Side-chain substitutions in a minibinder against Giardia hydroxyacylglutathione hydrolase

The binder covers a surface of hydroxyacylglutathione hydrolase from Giardia intestinalis that is built largely from loops and neighbouring helices. A proline, a leucine, a phenylalanine and a cysteine give part of it a nonpolar character, while arginines and an aspartate make another part strongly charged. The binder is a 68-residue miniprotein that meets this surface with two helices.

Target sequence: MTELRIVSEPVGPLQSNCIVLYNERTRSAILIDPGWEAPVIDKTIQHLKLTVKAILLTHVHFDNALYAGEFKKKYIQRYPPLKIMCHQADLFLWDNLLSTAKECGAEVPKHFPCRPDETFGSDDSWDIDGITLEVIHTPGHTPGSVCLLSDADKVVCTGDTLFANGYGRLDFPEAHRISHKDSIRRLKSRCPGYLIYPGHGPLASISESIPDQQLHY

Starting binder sequence: GREELKELIEQVKKWIRIAKVFYNYEKKYLEHADEGAKEDERQEIRNIEQAIAIFEQKLKQLQEALAQ

All structures and changes in binding described here are computed predictions, not measurements. Each variant is made from the baseline, meaning the best design so far, and is compared with it. Substitutions always refer to the binder.

1. A51W puts a large aromatic ring on helix 2, where alanine only grazes the target's Pro13 and Gln15. Predicted binding is about the same, so the baseline stays. The tryptophan rests against target Gln15, but the binder loses Asp40's salt bridge to target Arg177 and Glu44's contact with target Arg169. The gain and the losses may cancel.

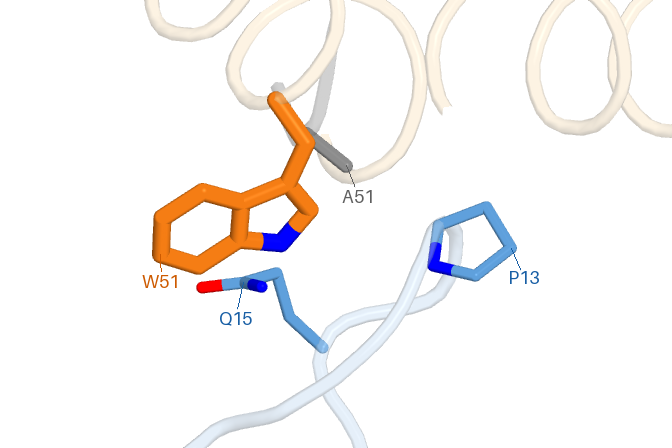
A51W beside target Pro13 and Gln15, with the old side chain in gray, the new one in orange and target residues in blue. In every panel, a dashed line is a polar contact in that particular model; the text follows the consensus of the predictions, so the two can differ.

2. I18L and E26D change two residues of helix 1. Ile18 lies against the target's Pro13 and Ala106, and Glu26 forms a salt bridge with target Arg169. The pair is expected to hurt and is dropped. The variant cannot be placed reliably on the target. Leucine branches differently from isoleucine and aspartate has less reach than glutamate, so either could be responsible.

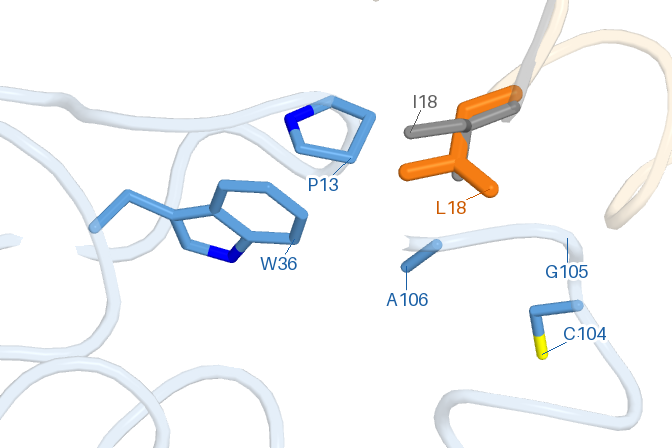
I18L, with the variant laid onto the baseline's pose, among target Pro13, Trp36, Cys104, Gly105 and Ala106.

3. A19H replaces a helix 1 alanine that is in marginal contact with target Pro13. The prediction shows little change, and the baseline is kept. The binder sits differently, and the histidine finds no lasting partner, which suggests that the ring is accommodated without adding anything.

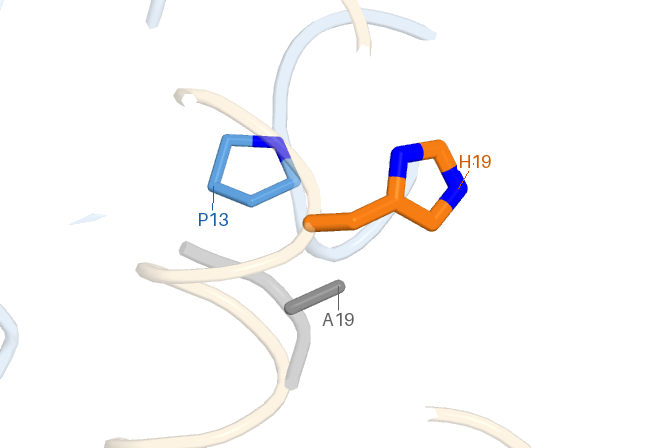
A19H next to target Pro13.

4. A19G removes the methyl group of the same alanine beside target Pro13. This variant is predicted to bind worse and is set aside. Its bound arrangement is uncertain. Glycine makes the backbone more flexible, so a less stable helix is a plausible cause.

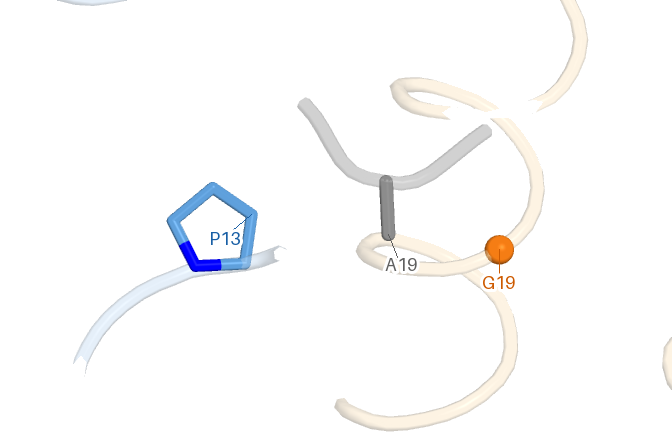
A19G next to target Pro13.

5. A37Q lengthens a helix 2 residue at the fringe of the target's Asp171 and Arg177. It is expected neither to help nor to hurt, so alanine stays. Glutamine could form hydrogen bonds with either charged group, yet it remains as loosely engaged as the alanine was.

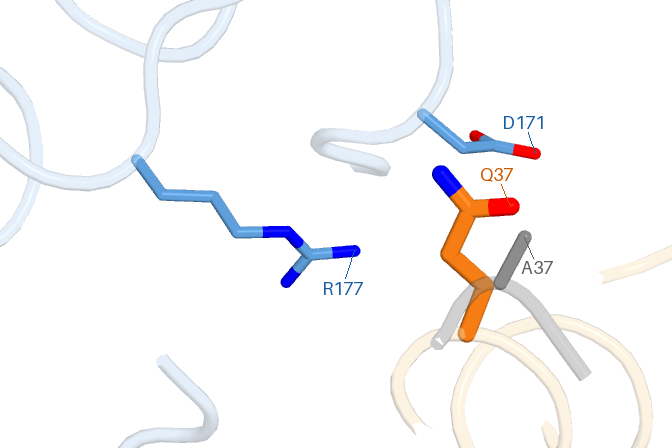
A37Q near target Asp171 and Arg177.

6. I18W places the largest side chain where the binder's isoleucine meets target Pro13 and Ala106. Binding is predicted to be worse, and the substitution is discarded. No dependable model of the complex emerges. The indole is probably too bulky for the space between these two target loops.

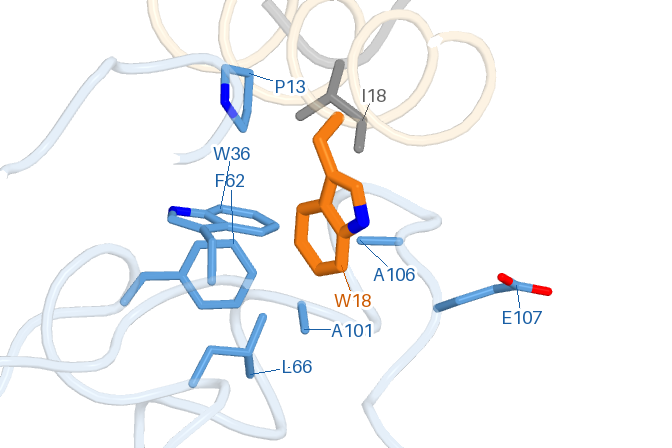
I18W among target residues including Pro13, Trp36, Phe62 and Ala106.

7. Y29H and E44Y alter one residue on each helix. Tyr29 on helix 1 only brushes the target's Arg169 and Asp171, while Glu44 on helix 2 lies along that arginine. The variant is predicted to bind about as well as the baseline and is not adopted. In the binder, His29 has no consistent contact, Tyr44 still leans on target Arg169, and Trp15 gains a contact with target Val11. Position 44 may need only enough length to lie against the arginine.

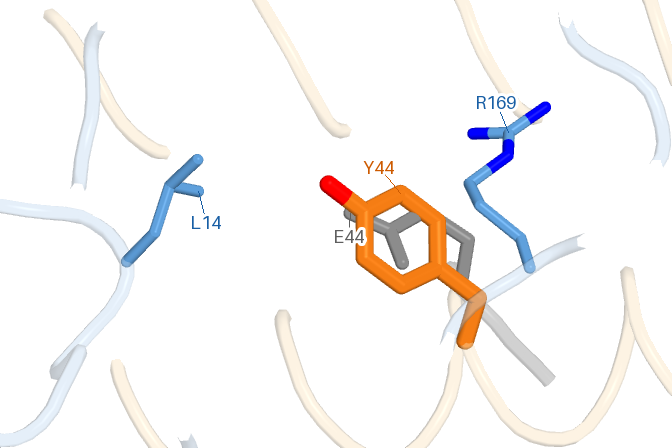
E44Y with target Leu14 and Arg169.

8. I18V trims one carbon from the isoleucine that contacts target Pro13 and Ala106. The change is expected to hurt, so the binder keeps Ile18. The variant's position on the target is unresolved. Valine preserves the branching near the backbone but presumably falls short of filling the space.

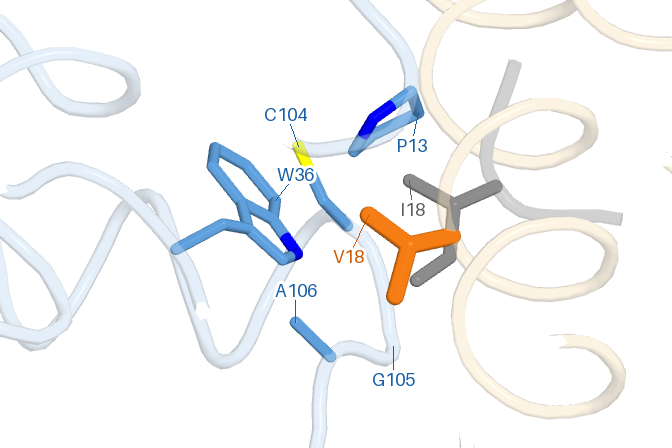
I18V among target Pro13, Trp36, Cys104, Gly105 and Ala106.

9. Q11H and E26Y bring two rings onto helix 1. Gln11 makes only glancing contact with target Glu37, and Glu26 pairs with target Arg169. The result is predicted to bind worse, leaving the baseline unchanged. There is no trustworthy structure to inspect. Tyrosine cannot keep the salt bridge, which is a reasonable explanation, but the histidine may contribute too.

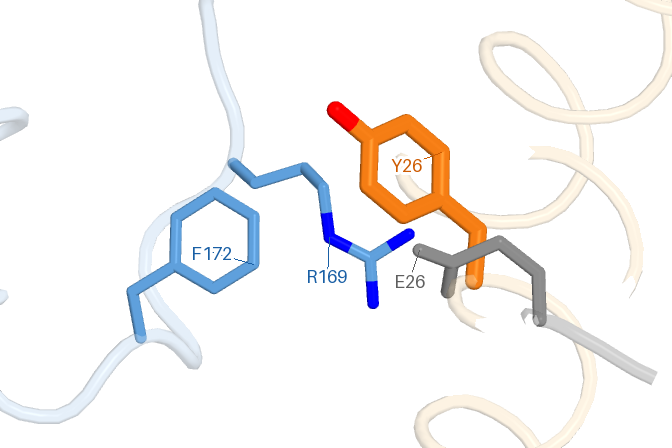
E26Y near target Arg169 and Phe172.

10. V21L enlarges the helix 1 valine that sits against target Cys104. Predicted binding worsens, and valine is retained. The model does not settle on a clear placement. Leucine generally suits helices better than valine, so crowding at the target surface seems more likely than a folding problem.

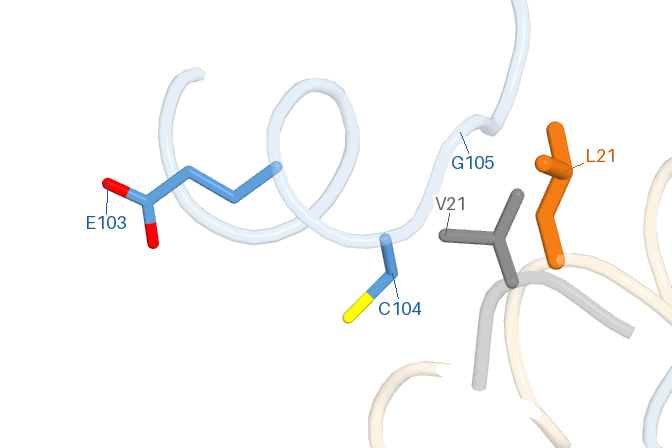
V21L beside target Glu103, Cys104 and Gly105.

11. I18F swaps the branched side chain between target Pro13 and Ala106 for a flat ring. It is expected to hurt and is not carried forward. Its contacts cannot be read with confidence. Alongside the valine and tryptophan results, this suggests that the site selects for shape as well as nonpolar character.

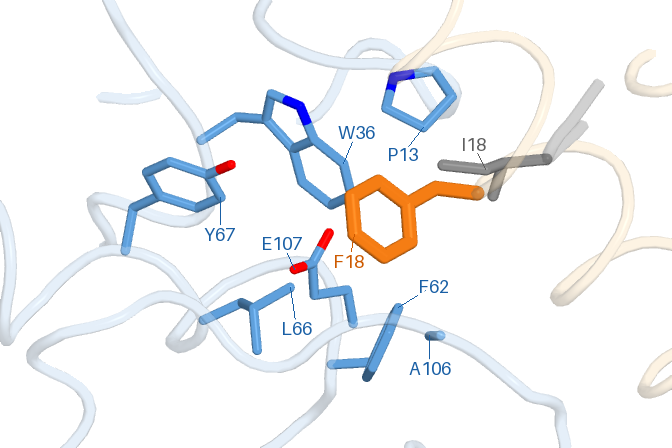
I18F among target residues including Pro13, Trp36, Phe62, Tyr67 and Ala106.

12. F22W expands the helix 1 ring that nestles against the target's Leu14, Phe62 and Cys104. The variant is predicted to bind worse, so the baseline holds. No reliable bound structure is obtained. This nonpolar patch may have no room for a second, fused ring.

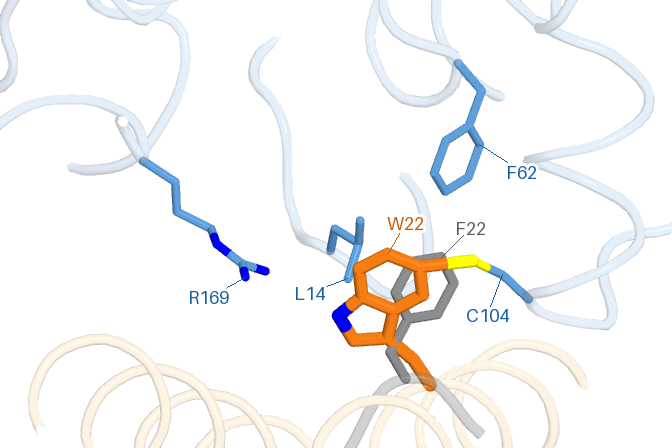
F22W with target Leu14, Phe62, Cys104 and Arg169.

13. K14E reverses a charge on helix 1, and F55N makes a helix 2 position smaller and polar. Lys14 scarcely reaches target Glu107, while Phe55 covers target Pro13 and Gln15. This variant is predicted to bind far better and becomes the baseline. The binder's Asn55 forms hydrogen bonds with the backbone of target Gly12 and with target Gln15, whereas its Glu14 only skims target Gly105. Helix 1 also engages more fully, with Gln11 against target Glu37 and Trp15 against target Val11 and Trp36. An amide can satisfy polar groups that a phenyl ring merely covers, which may explain the gain, although this variant does not separate the two substitutions.

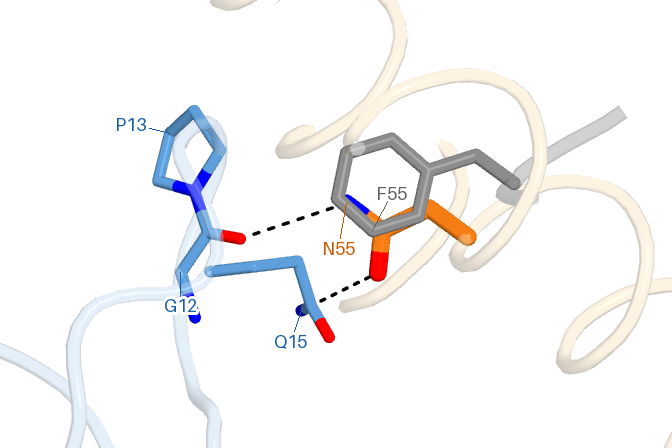
F55N with target Gly12, Pro13 and Gln15.

14. Q11N and W15V shorten two residues a turn apart on helix 1. Gln11 contacts target Glu37, and Trp15 spreads across the target's Val11, Gly12, Pro13 and Trp36. Together they are expected to hurt greatly, and neither is kept. The binder no longer has a well-defined place on the target. Valine cannot replace the broad face of a tryptophan, a likely cause, though the shorter amide at position 11 may add to the loss.

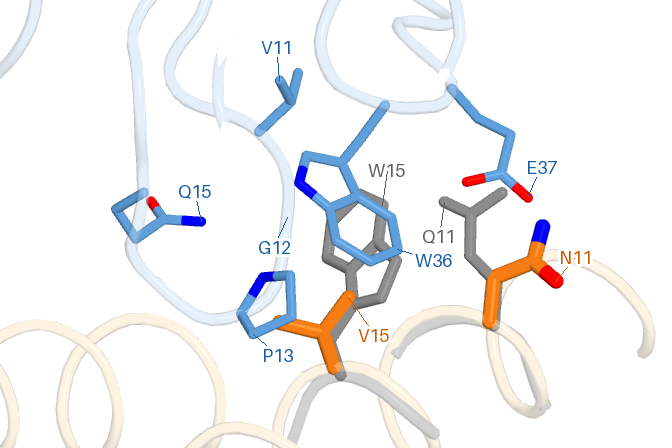
W15V and Q11N, with the variant laid onto the baseline's pose, near target Val11, Gly12, Pro13, Gln15, Trp36 and Glu37.

15. E4N and E44Q each remove a negative charge. Glu4, early in helix 1, has a faint contact with target Lys43, and Glu44 on helix 2 lies along target Arg169. Predicted binding is essentially unchanged, so both glutamates stay. The binder's Asn4 has no stable partner, and its Gln44 keeps the contact with the arginine. As with tyrosine earlier, position 44 seems to manage without a charge.

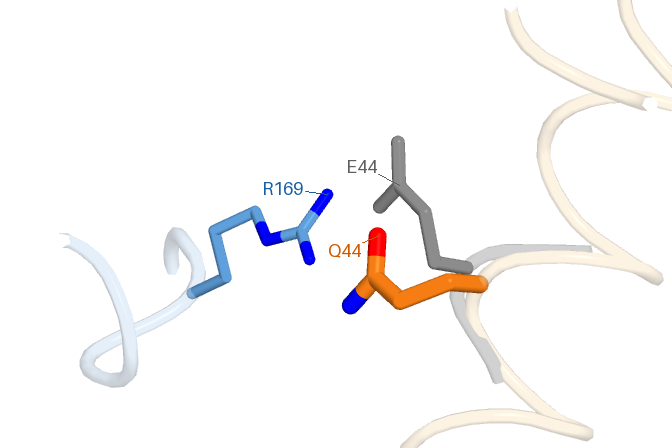
E44Q beside target Arg169.

16. I18M puts a flexible, unbranched chain in place of the isoleucine, which in this baseline touches target Pro13, Cys104 and Ala106. The variant is predicted to bind far worse and is rejected. The binder shifts, and methionine lies against target Gly12 and Pro13, losing Cys104 and Ala106. Isoleucine's compact shape appears to hold both sides of the site at once in a way the alternatives do not.

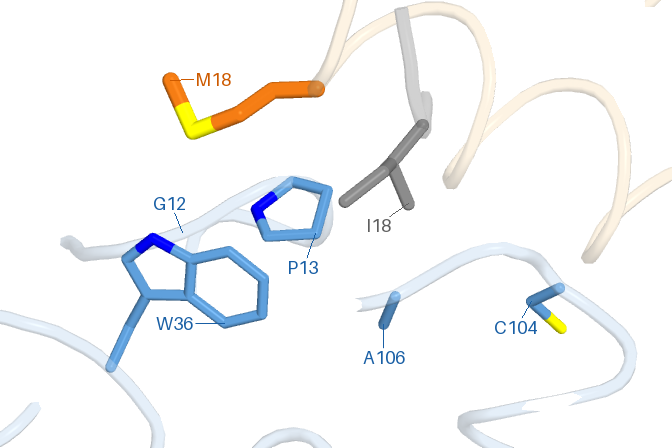
I18M among target Gly12, Pro13, Trp36, Cys104 and Ala106.

17. E14K restores lysine on helix 1, and F22L exchanges a ring on that helix for a smaller aliphatic group. Glu14 hardly meets target Gly105, while Phe22 contacts target Leu14, Phe62 and Cys104. The combination is expected to help, and both substitutions enter the baseline. The binder's Lys14 now forms a salt bridge with target Glu37 and a hydrogen bond with target Tyr67. Its Leu22 keeps target Leu14 and Cys104 but gives up Phe62. Elsewhere on helix 1, Leu8 reaches target Pro39, and Trp15 both touches target Glu37 and forms a hydrogen bond with it. Lysine lacked its new partners in the starting design, so Leu22 or Asn55 may let the helix settle where lysine can reach them. The separate effects of E14K and F22L remain unknown.

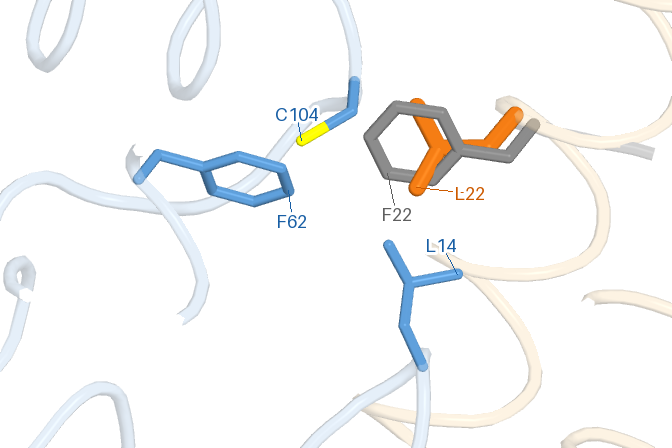
F22L with target Leu14, Phe62 and Cys104.

18. E41V replaces a helix 2 glutamate that forms a salt bridge with target Arg169 but also lies close to the negatively charged target Asp171. The variant is predicted to bind better and becomes the baseline. Valine makes only slight contact with either residue, and the binder's Asp40 gains a hydrogen bond to the backbone of target Leu170. Relief of charge repulsion probably outweighs the lost salt bridge, especially as the binder's Glu26 still pairs with the arginine.

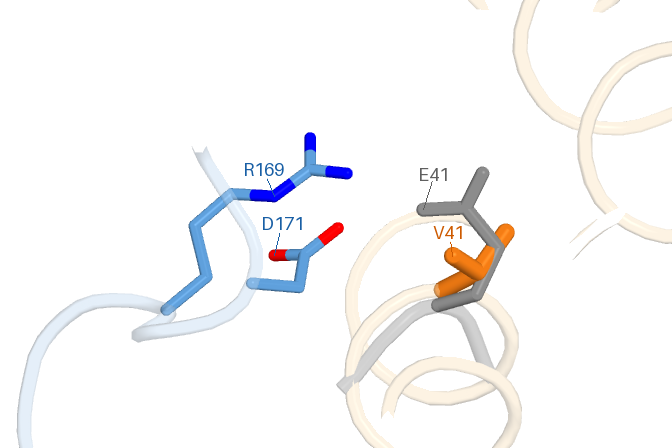
E41V near target Arg169 and Asp171.

The best design overall is this last variant, which differs from the start by F22L, E41V and F55N. It is predicted to bind far better than the starting binder, and its interface is modelled with confidence.

Final binder sequence: GREELKELIEQVKKWIRIAKVLYNYEKKYLEHADEGAKEDVRQEIRNIEQAIAINEQKLKQLQEALAQ

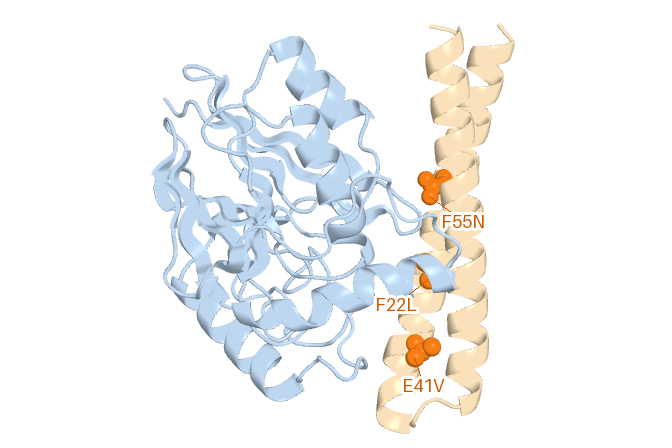
The whole final complex, with the target in pale blue, the binder in pale orange and the side chains that differ from the start as orange spheres.

Against this target, the predictions favor a closely fitted nonpolar face on helix 1. The binder's Trp15 supplies a broad ring over target Val11, Gly12, Pro13 and Trp36, and its Ile18 spans target Pro13, Trp36, Cys104 and Ala106. Valine suits binder position 21, beside target Cys104, and a medium-sized leucine fits position 22, beside target Leu14 and Cys104. Extra bulk at 21 or 22, glycine at 19 and every tested replacement of Ile18 are disfavored, although leucine at 18 was tried only in a pair. Shortening positions 11 and 15 together is also predicted to be very costly.

Around that face, the predictions favor polar groups matched to their neighbours. In the binder these are a small amide at 55 for target Gly12 and Gln15, a lysine at 14 for target Glu37 and Tyr67, a glutamate at 26 for target Arg169, and an aspartate at 40 for target Arg177 and the nearby backbone. These preferences rest on paired substitutions or on modelled contacts alone. Binder positions 4, 29, 37, 44 and 51 tolerate the changes tried, with no predicted gain. At position 41, neutral valine is favored over glutamate, which suggests avoiding an acid there, where reaching target Arg169 also means approaching target Asp171.